Target: a protein-tyrosine-phosphatase from Bacteroidota.

Target sequence: MIKVLFVCLGNICRSPLAEAIFNHKIEALGLGHKFKSDSAGTSDFHIGELPDERTLACAKRHNLTIQHRGRQVNRTDFRDFDYIIAMDDNNLRNLNLMKERYRFSEKQVFLMRSFVEGGDGLSVPDPYYGGEEGFEEIYRILDEAIDSFLNLVKETHQIYA

Starting minibinder sequence: ESEVSRRFKRILATASDDPERTRRELREYEAFLRRRVRQGRLSASFAQALIMLGIEILKRGEREAAERAAQ

The predicted pose of the binder on its target:
């Protein structure tokens, strides 16, 4: 069982959408019993909240299911997840500070777009203050990056349907 | 197929049989990736992701070799 945690700031926009995209892809491949995913935020701003309404609308347009309420990253996440994936550089910096504080210095944290060869390795932009087109943009970014991530991880761990 | 991809696949292919060779090849791969980043031909974050995945491959190979030795 490979466990994947997607992390953004508030856990109401980018990381719940990433979790939903990942779950959709592993179910489509018949790999739902080989992977488990979750999402979390670096902040406590939205604990217990449903995703942003625009996130839910985007997910619905793409036939994705979201069954997640906001939560904050905690110490056990560094113990329990095989892959911890930040949406942007600020998320990554905060996760690296947290893992040092929790004494998981050897735990590796990834940037979501780092899995795209030939990509710029940049952040998934925060759509919170933008319009609806920002949410469709992050969908396309996440769809590509999660495909690349899944292909690499399947080969790395010799995972087949 | 890129040299980055070809070398990654070679590490994957040898990991179960020869962890010591895999460890050496991973060190060489890290040096190759760092050179590509210095040349501006590979992003630092993608290089780091590949190195981290290579470490997981090596850990799997070492575990499998230890299991064979215990038989």
């Amino acid at each position: 069982m490979i466990k994947v945690l997607f992390v953004c700031l508030g856990n109401i926009c980018r990381s719940p959408l990433a979790e939903a995209i990942f779950n959709h892809k592993i179910e489509a491949l018949g790999l739902g019993h080989k992977f488990k995913s979750d999402s979390a935020g670096t902040s406590d701003f939205h604990i217990g909240e449903l995703p942003d309404e625009r996130t839910l609308a985007c997910a619905k347009r793409h036939n994705l299911t979201i069954q997640h309420r906001g939560r904050q990253v905690n110490r056990t996440d560094f113990r329990d997840f095989d892959y911890i994936i930040a949406m942007d550089d600020n998320n990554l910096r905060n996760l690296n500070l947290m893992k040092e504080r929790y004494r998981f210095s050897e735990k590796q944290v990834f940037l979501m777009r780092s899995f795209v060869e030939g990509g710029d390795g940049l952040s998934v932009p925060d759509p919170y203050y933008g319009g609806e087109e920002g949410f469709e943009e992050i969908y396309r970014i996440l769809d590509e990056a999660i495909d690349s991530f899944l292909n690499l991880v399947k080969e790395t761990h010799q995972i087949y349907a | 197929e890129s040299e980055v991809s070809r070398r990654f696949k070679r590490i994957l292919a040898t990991a179960s049989d020869d962890p010591e060779r895999t460890r050496r090849e991973l060190r060489e791969y890290e040096a190759f990736l760092r050179r590509r980043v210095r040349q501006g031909r590979l992003s630092a974050s993608f290089a780091q992701a590949l190195i981290m995945l290579g470490i997981e491959i090596l850990k799997r190979g070492e575990r499998e070799a230890a299991e064979r030795a215990a038989q």

All structures and binding changes described here are computed predictions, not laboratory measurements.

## Trial 1: L53Y

The L53Y variant is predicted to bind more weakly than the baseline, here the starting design. Binder Leu53, on helix 3, packs against target Tyr83, Leu152 and Thr156. The variant cannot be placed reliably, but a bulkier, hydroxyl-bearing ring may fit this largely nonpolar patch poorly.

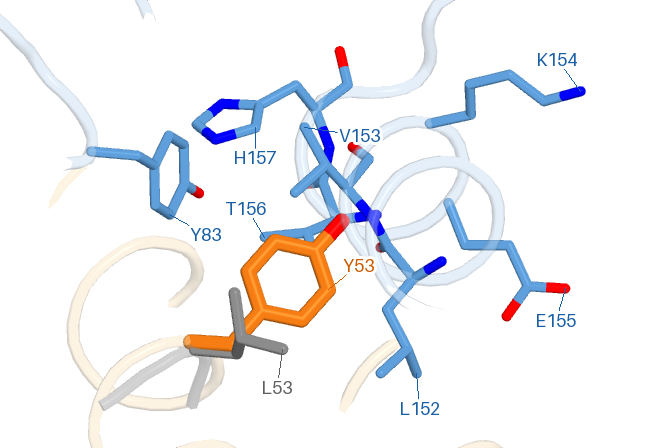
L53Y laid onto the baseline pose, with the old side chain gray, the new one orange, and target residues including Tyr83, Leu152 and Thr156 blue. Dashes in these pictures mark polar contacts in a single prediction; a bond that most other predictions lack is treated as absent in the text.

## Trial 2: M52H and L53Y

Should the binder carry M52H and L53Y, its affinity is expected to fall. In the baseline, binder Met52 lies against target Gln108 and Phe110, and histidine may follow that surface less well than flexible methionine. No dependable pose emerges, however, and since L53Y is unfavorable alone, the histidine's share is unclear.

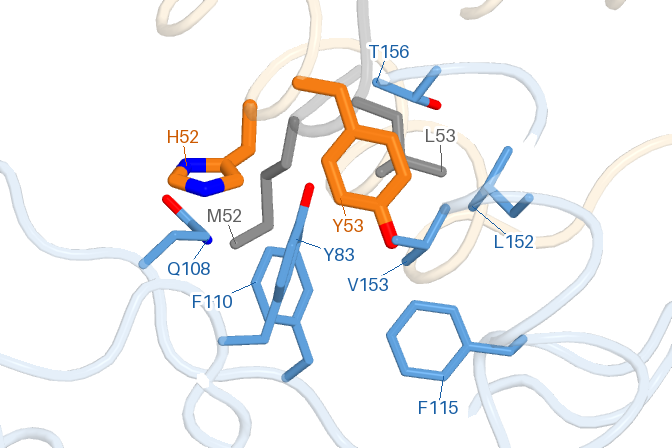
M52H and L53Y near target Tyr83, Gln108, Phe110 and Leu152.

## Trial 3: S45L and F46H

In predicted binding, S45L with F46H is a step backward from the baseline. On binder helix 3, Ser45 contacts target Ser114 and hydrogen-bonds to the Gly121 backbone, while binder Phe46 covers target Phe115, Val116 and Glu117. The variant's placement is uncertain; either the lost hydroxyl or the smaller, more polar ring could be responsible.

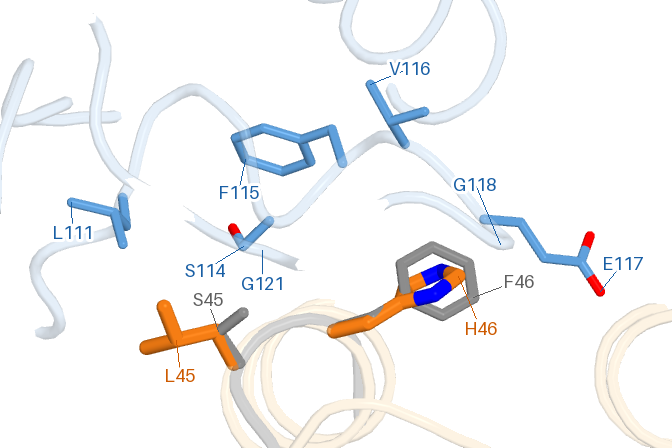
S45L and F46H laid onto the baseline pose, with target Ser114, Phe115, Val116, Glu117 and Gly121.

## Trial 4: I55E

With I55E in place, the binder is predicted to bind better, and this variant becomes the baseline. Both isoleucine and glutamate at this helix 3 position only graze target Gln108. Elsewhere, binder Lys9 gains packing against target Glu155 and binder Leu53 against target Phe110, while binder Arg60 loses its hydrogen bond to the target Thr156 backbone. The benefit may be indirect, arising from how the helices settle.

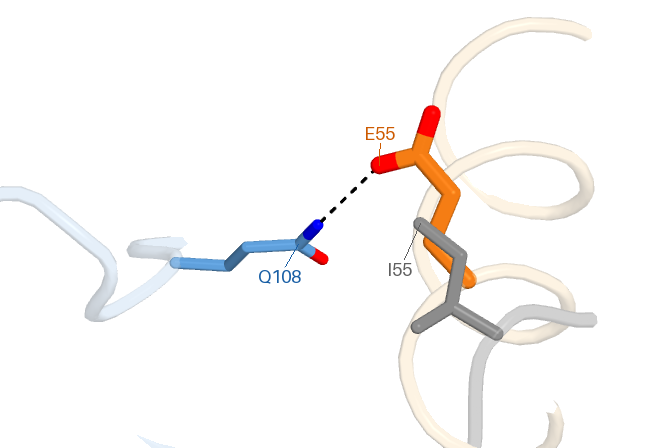
I55E beside target Gln108.

## Trial 5: L53F

Against the baseline, the L53F variant is modelled as a much weaker binder. Binder Leu53 now sits among target Tyr83, Phe110 and Leu152, whereas the variant finds no convincing position. Since phenylalanine and tyrosine both fare poorly, the ring's size or shape is a likelier problem than the tyrosine hydroxyl.

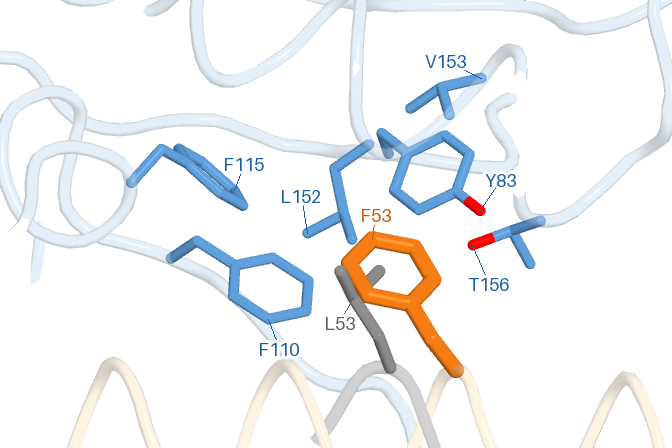
L53F among target Tyr83, Phe110, Phe115 and Leu152.

## Trial 6: S43L and S45T

If the binder carries S43L and S45T, its computed affinity falls sharply. Binder Ser43, in a loop, hydrogen-bonds to the backbone of target Gly119, as binder Ser45 does to target Gly121. A leucine side chain cannot form such a bond, and threonine keeps a hydroxyl but adds a branch. Without a trustworthy pose or separate variants, neither can be singled out.

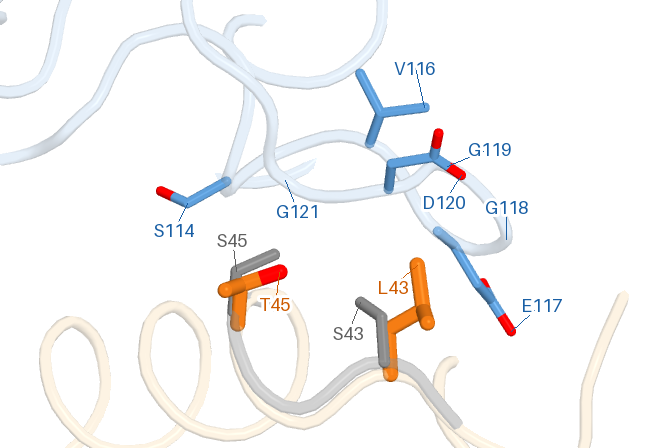
S43L and S45T near target Ser114, Gly119 and Gly121.

## Trial 7: M52Q

In terms of predicted binding, M52Q is a large step backward. Binder Met52 rests on target Gln108 and Phe110; the glutamine's contacts cannot be assigned. Glutamine has similar reach but ends in a polar amide, suggesting that the nonpolar character of methionine matters beside the target's aromatic ring.

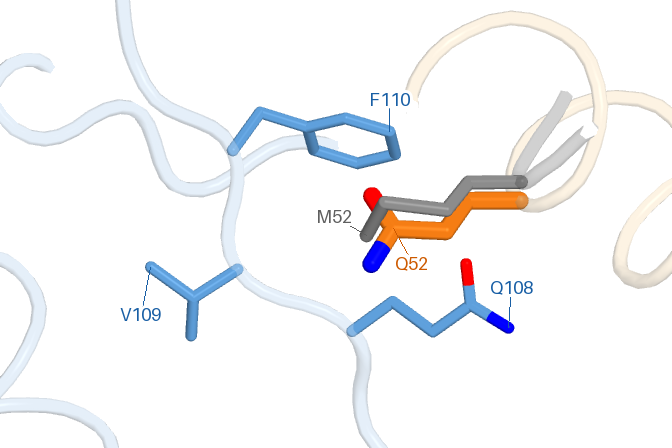
M52Q beside target Gln108, Val109 and Phe110.

## Trial 8: K9Y and E56Y

With K9Y and E56Y in place, the binder is expected to bind about as well as the baseline. On helix 1, binder Tyr9 still packs against target Glu155 but lacks the lysine's salt bridge. Binder Glu56 scarcely reaches target Gln108, whereas its replacement hydrogen-bonds to the target Asp82 backbone and meets target Tyr83 and His157.

Binder Arg60 trades a hydrogen bond with target His157 for one with the Thr156 backbone and adds contact with target Gln158, while binder Ile57 leaves target Thr156. Gains and losses may cancel, and neither substitution is kept.

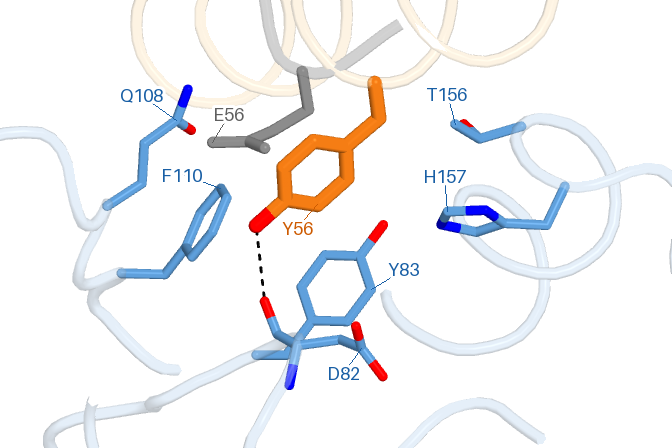
E56Y near target Asp82, Tyr83 and His157.

## Trial 9: F8H and S45H

The variant with F8H and S45H is predicted to bind much like the baseline. Binder Phe8, on helix 1, only brushes target Thr156, to which histidine forms a hydrogen bond. Binder His45 exchanges the serine's contacts for packing against target Leu122, and binder Glu56 gains contact with target Tyr83. These additions may offset the serine's loss, but the pair is not carried forward.

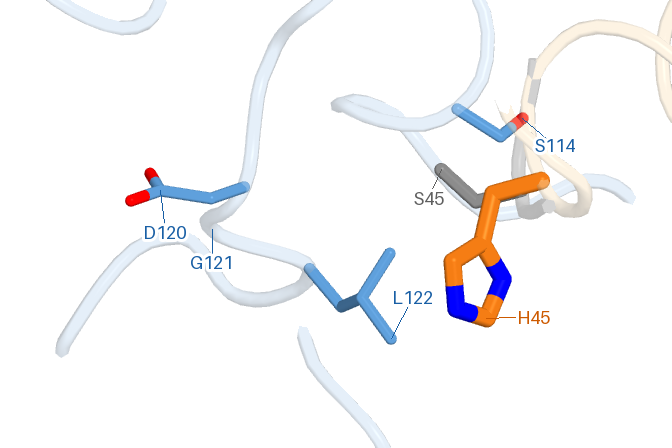
S45H near target Ser114, Gly121 and Leu122.

## Trial 10: S2A

Should the binder carry S2A, its affinity is predicted to drop. Binder Ser2 lies in the N-terminal loop, in marginal contact with target Glu117, and the variant has no well-defined binding mode. The contacts do not explain this result.

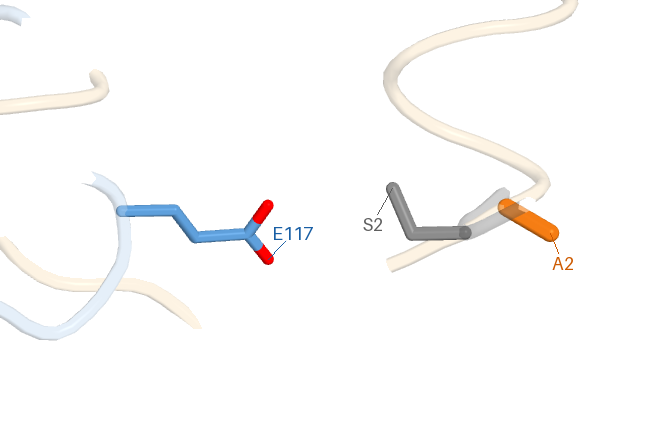
S2A beside target Glu117.

## Trial 11: S45Q

For modelled binding, S45Q is a major setback. The variant cannot be positioned with confidence, but the long glutamine may reproduce neither the serine's fit against target Ser114 and Gly121 nor the histidine's packing against target Leu122. Size alone seems an insufficient explanation, since histidine is tolerated alongside F8H.

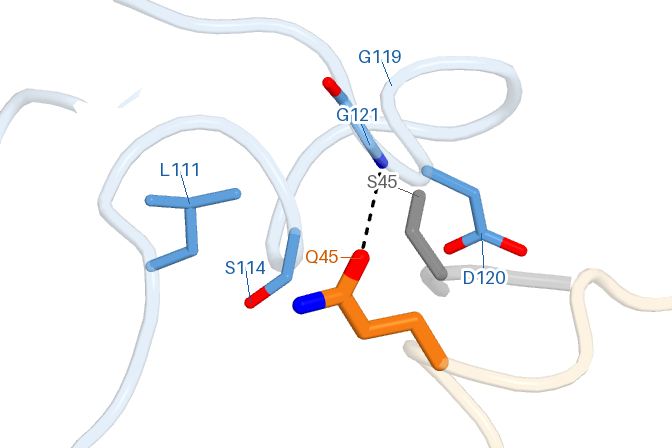
S45Q near target Leu111, Ser114 and Gly121.

## Trial 12: K9R and F46Y

With K9R and F46Y in place, predicted binding is about the same, and the baseline stands. Binder Tyr46 preserves the packing against target Phe115, Val116 and Glu117, suggesting room for a hydroxyl on the ring. Binder Arg9 contacts target Glu155 without the former salt bridge, and binder Arg60 regains its hydrogen bond to the target Thr156 backbone.

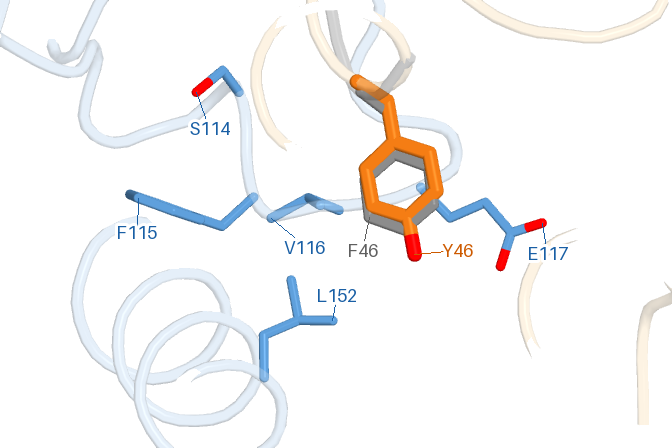
F46Y against target Phe115, Val116 and Glu117.

## Trial 13: K9H and L53D

The variant with K9H and L53D is computed to bind far more weakly than the baseline, and its pose is unresolved. Histidine, shorter and mostly neutral, is unlikely to sustain the salt bridge from binder Lys9 to target Glu155. Aspartate would bring a charge against target Tyr83, Phe110 and Leu152, where shedding water is probably costly. Either substitution could contribute.

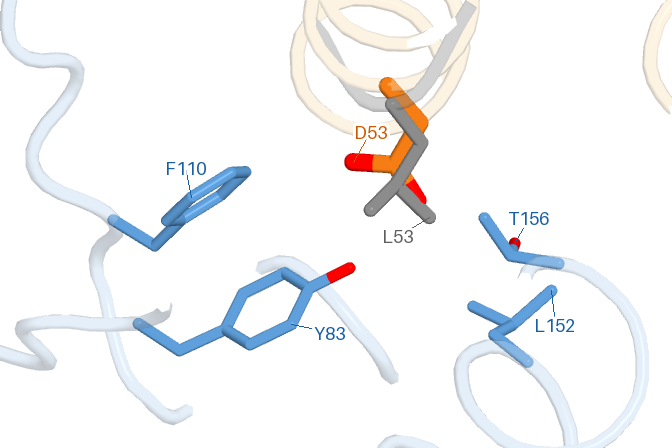
L53D laid onto the baseline pose, with target Tyr83, Phe110, Leu152 and Thr156.

## Trial 14: L50F

If the binder carries L50F, its expected affinity falls steeply. Binder Leu50, on helix 3, makes a nonpolar contact with target Leu152. No reliable complex is obtained for the variant, but since phenylalanine is also hydrophobic, the difficulty may lie in accommodating its wide, rigid ring.

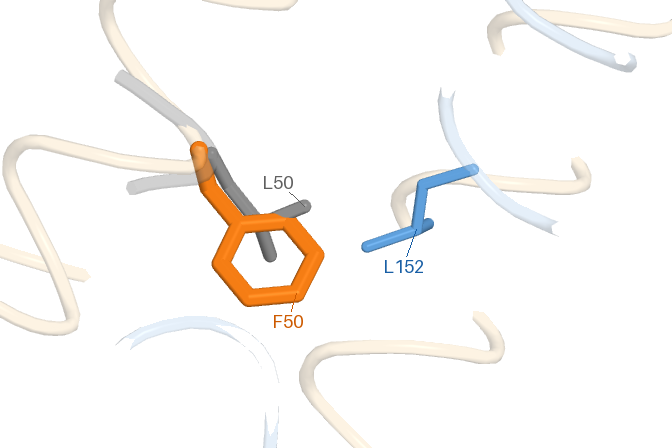
L50F beside target Leu152.

## Trial 15: F46K and R60Y

In predicted binding, F46K with R60Y is a long step backward. The pair removes the ring that covers target Phe115, Val116 and Glu117, along with the helix 3 arginine that hydrogen-bonds to target His157. Lysine could in principle pair with target Glu117, but no credible pose supports this, and the two effects cannot be separated.

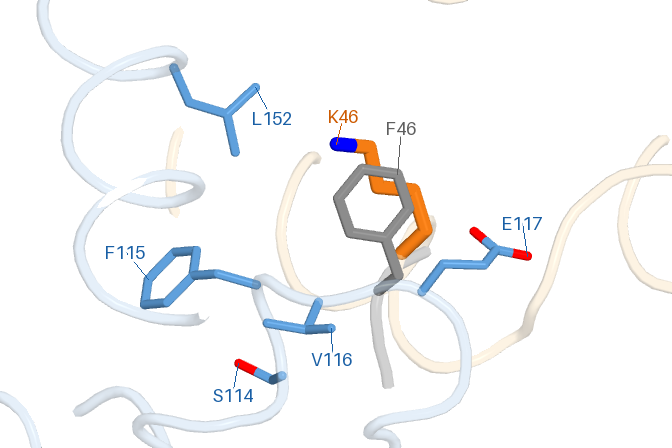
F46K near target Phe115, Val116 and Glu117.

## Trial 16: S43K and E55P

With S43K and E55P in place, the binder is predicted to bind far better, and both enter the baseline. Binder Lys43 keeps a hydrogen bond to the target Gly119 backbone and adds one to that of Val116; its long, amine-tipped side chain plausibly suits this loop's exposed carbonyls. Binder Pro55, like the glutamate, only skims target Gln108, although proline may bend helix 3.

Binder Glu56 gains packing against target Tyr83 and His157, and binder Arg60 bonds to the target Thr156 backbone. Meanwhile, binder Lys9 and Leu53 lose packing against target Glu155 and Leu152, respectively, and binder Ser45 loses its bond to target Gly121. Neither substitution can be credited alone.

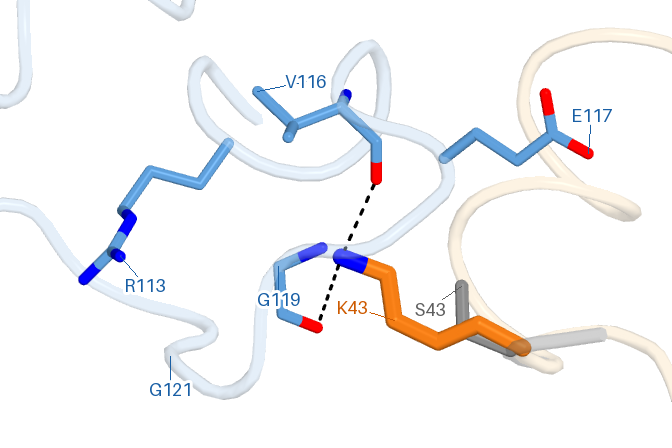
S43K near target Val116, Gly119 and Gly121.

## Trial 17: L12A

The L12A variant is modelled as binding much more tightly and becomes the baseline. Binder Leu12, on helix 1, packs against target Glu155 and Thr156, whereas alanine makes only glancing contact with these and target Gln158. Binder Phe8 and Lys9 now pack against target Glu155, and binder Lys43 gains a hydrogen bond to the target Gly118 backbone.

The salt bridge from binder Lys9 disappears, as does the contact of binder Glu56 with target His157. The smaller side chain may let its neighbors seat better, outweighing these losses.

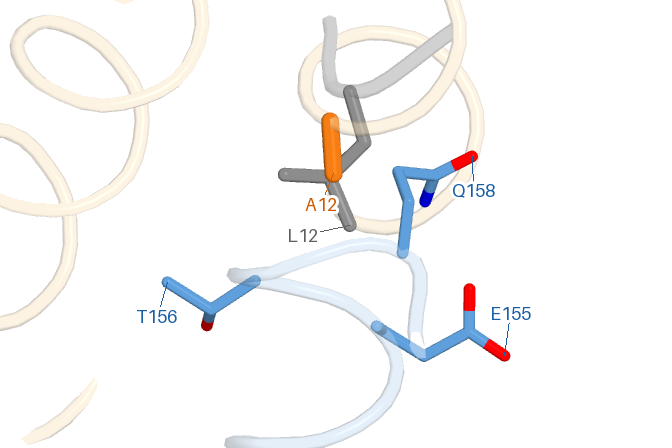
L12A near target Glu155, Thr156 and Gln158.

## Trial 18: F46E

Should the binder carry F46E, its affinity is predicted to fall greatly. Glutamate gives up the ring's packing against target Phe115 and Val116 and sits close to the like charge of target Glu117. It hydrogen-bonds to the target Gly118 backbone, but binder Lys43 loses its bonds to target Val116 and Gly118. Repulsion and reduced nonpolar contact probably both contribute.

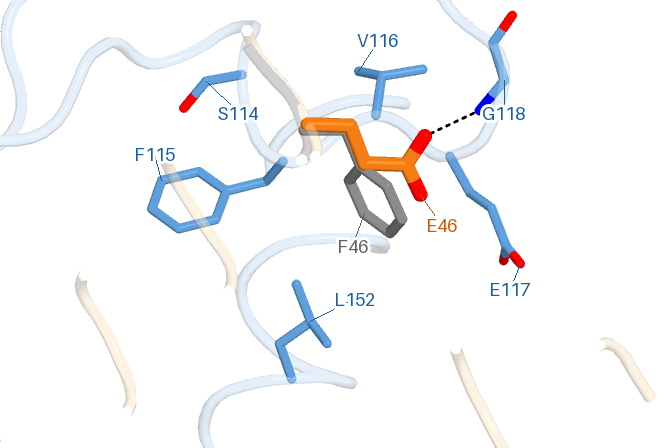
F46E near target Phe115, Val116, Glu117 and Gly118.

## Best design and target preferences

The best design, from trial 17, carries L12A, S43K and I55P relative to the start. It is predicted to bind far better than the starting design, with a confidently modelled interface.

Final sequence: ESEVSRRFKRIAATASDDPERTRRELREYEAFLRRRVRQGRLKASFAQALIMLGPEILKRGEREAAERAAQ

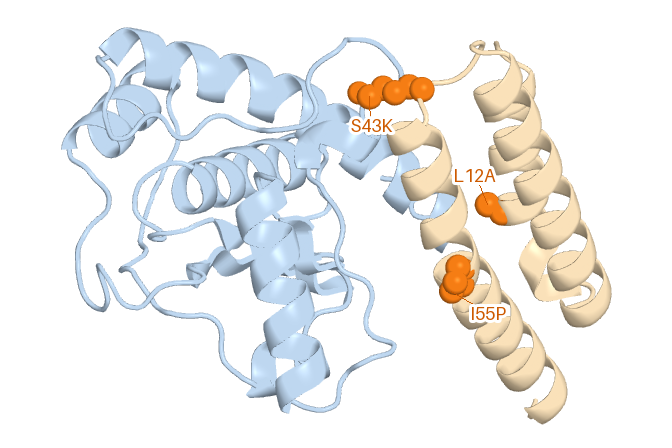
The final complex, with the target pale blue, the binder pale orange, and side chains that differ from the start as orange spheres.

The predictions favor a nonpolar face on binder helix 3. Phe46 covers target Phe115 to Glu117, binder Ala49 meets target Ser114 and Phe115, and binder Met52 rests on target Gln108 and Phe110. Binder Leu50 and Leu53 share target Leu152, with Leu53 also reaching target Tyr83 and Phe110. Position 46 appears to need a six-membered aromatic ring, position 52 a flexible nonpolar chain, and positions 50 and 53 the aliphatic shape of leucine.

Around this core, the favored binder has Lys43 donating hydrogen bonds to the backbone of target Val116, Gly118 and Gly121, although this lysine is tested only together with Pro55. It keeps Ser45 and has a small residue at position 12, with Phe8 and Lys9 against target Glu155. Binder Glu56, Ile57 and Arg60 extend the interface across target Tyr83 and Thr156 to Gln158.

The predictions disfavor aromatic rings at binder positions 50 and 53, glutamine at 45 or 52, alanine at 2, and a negative charge at 46 beside target Glu117.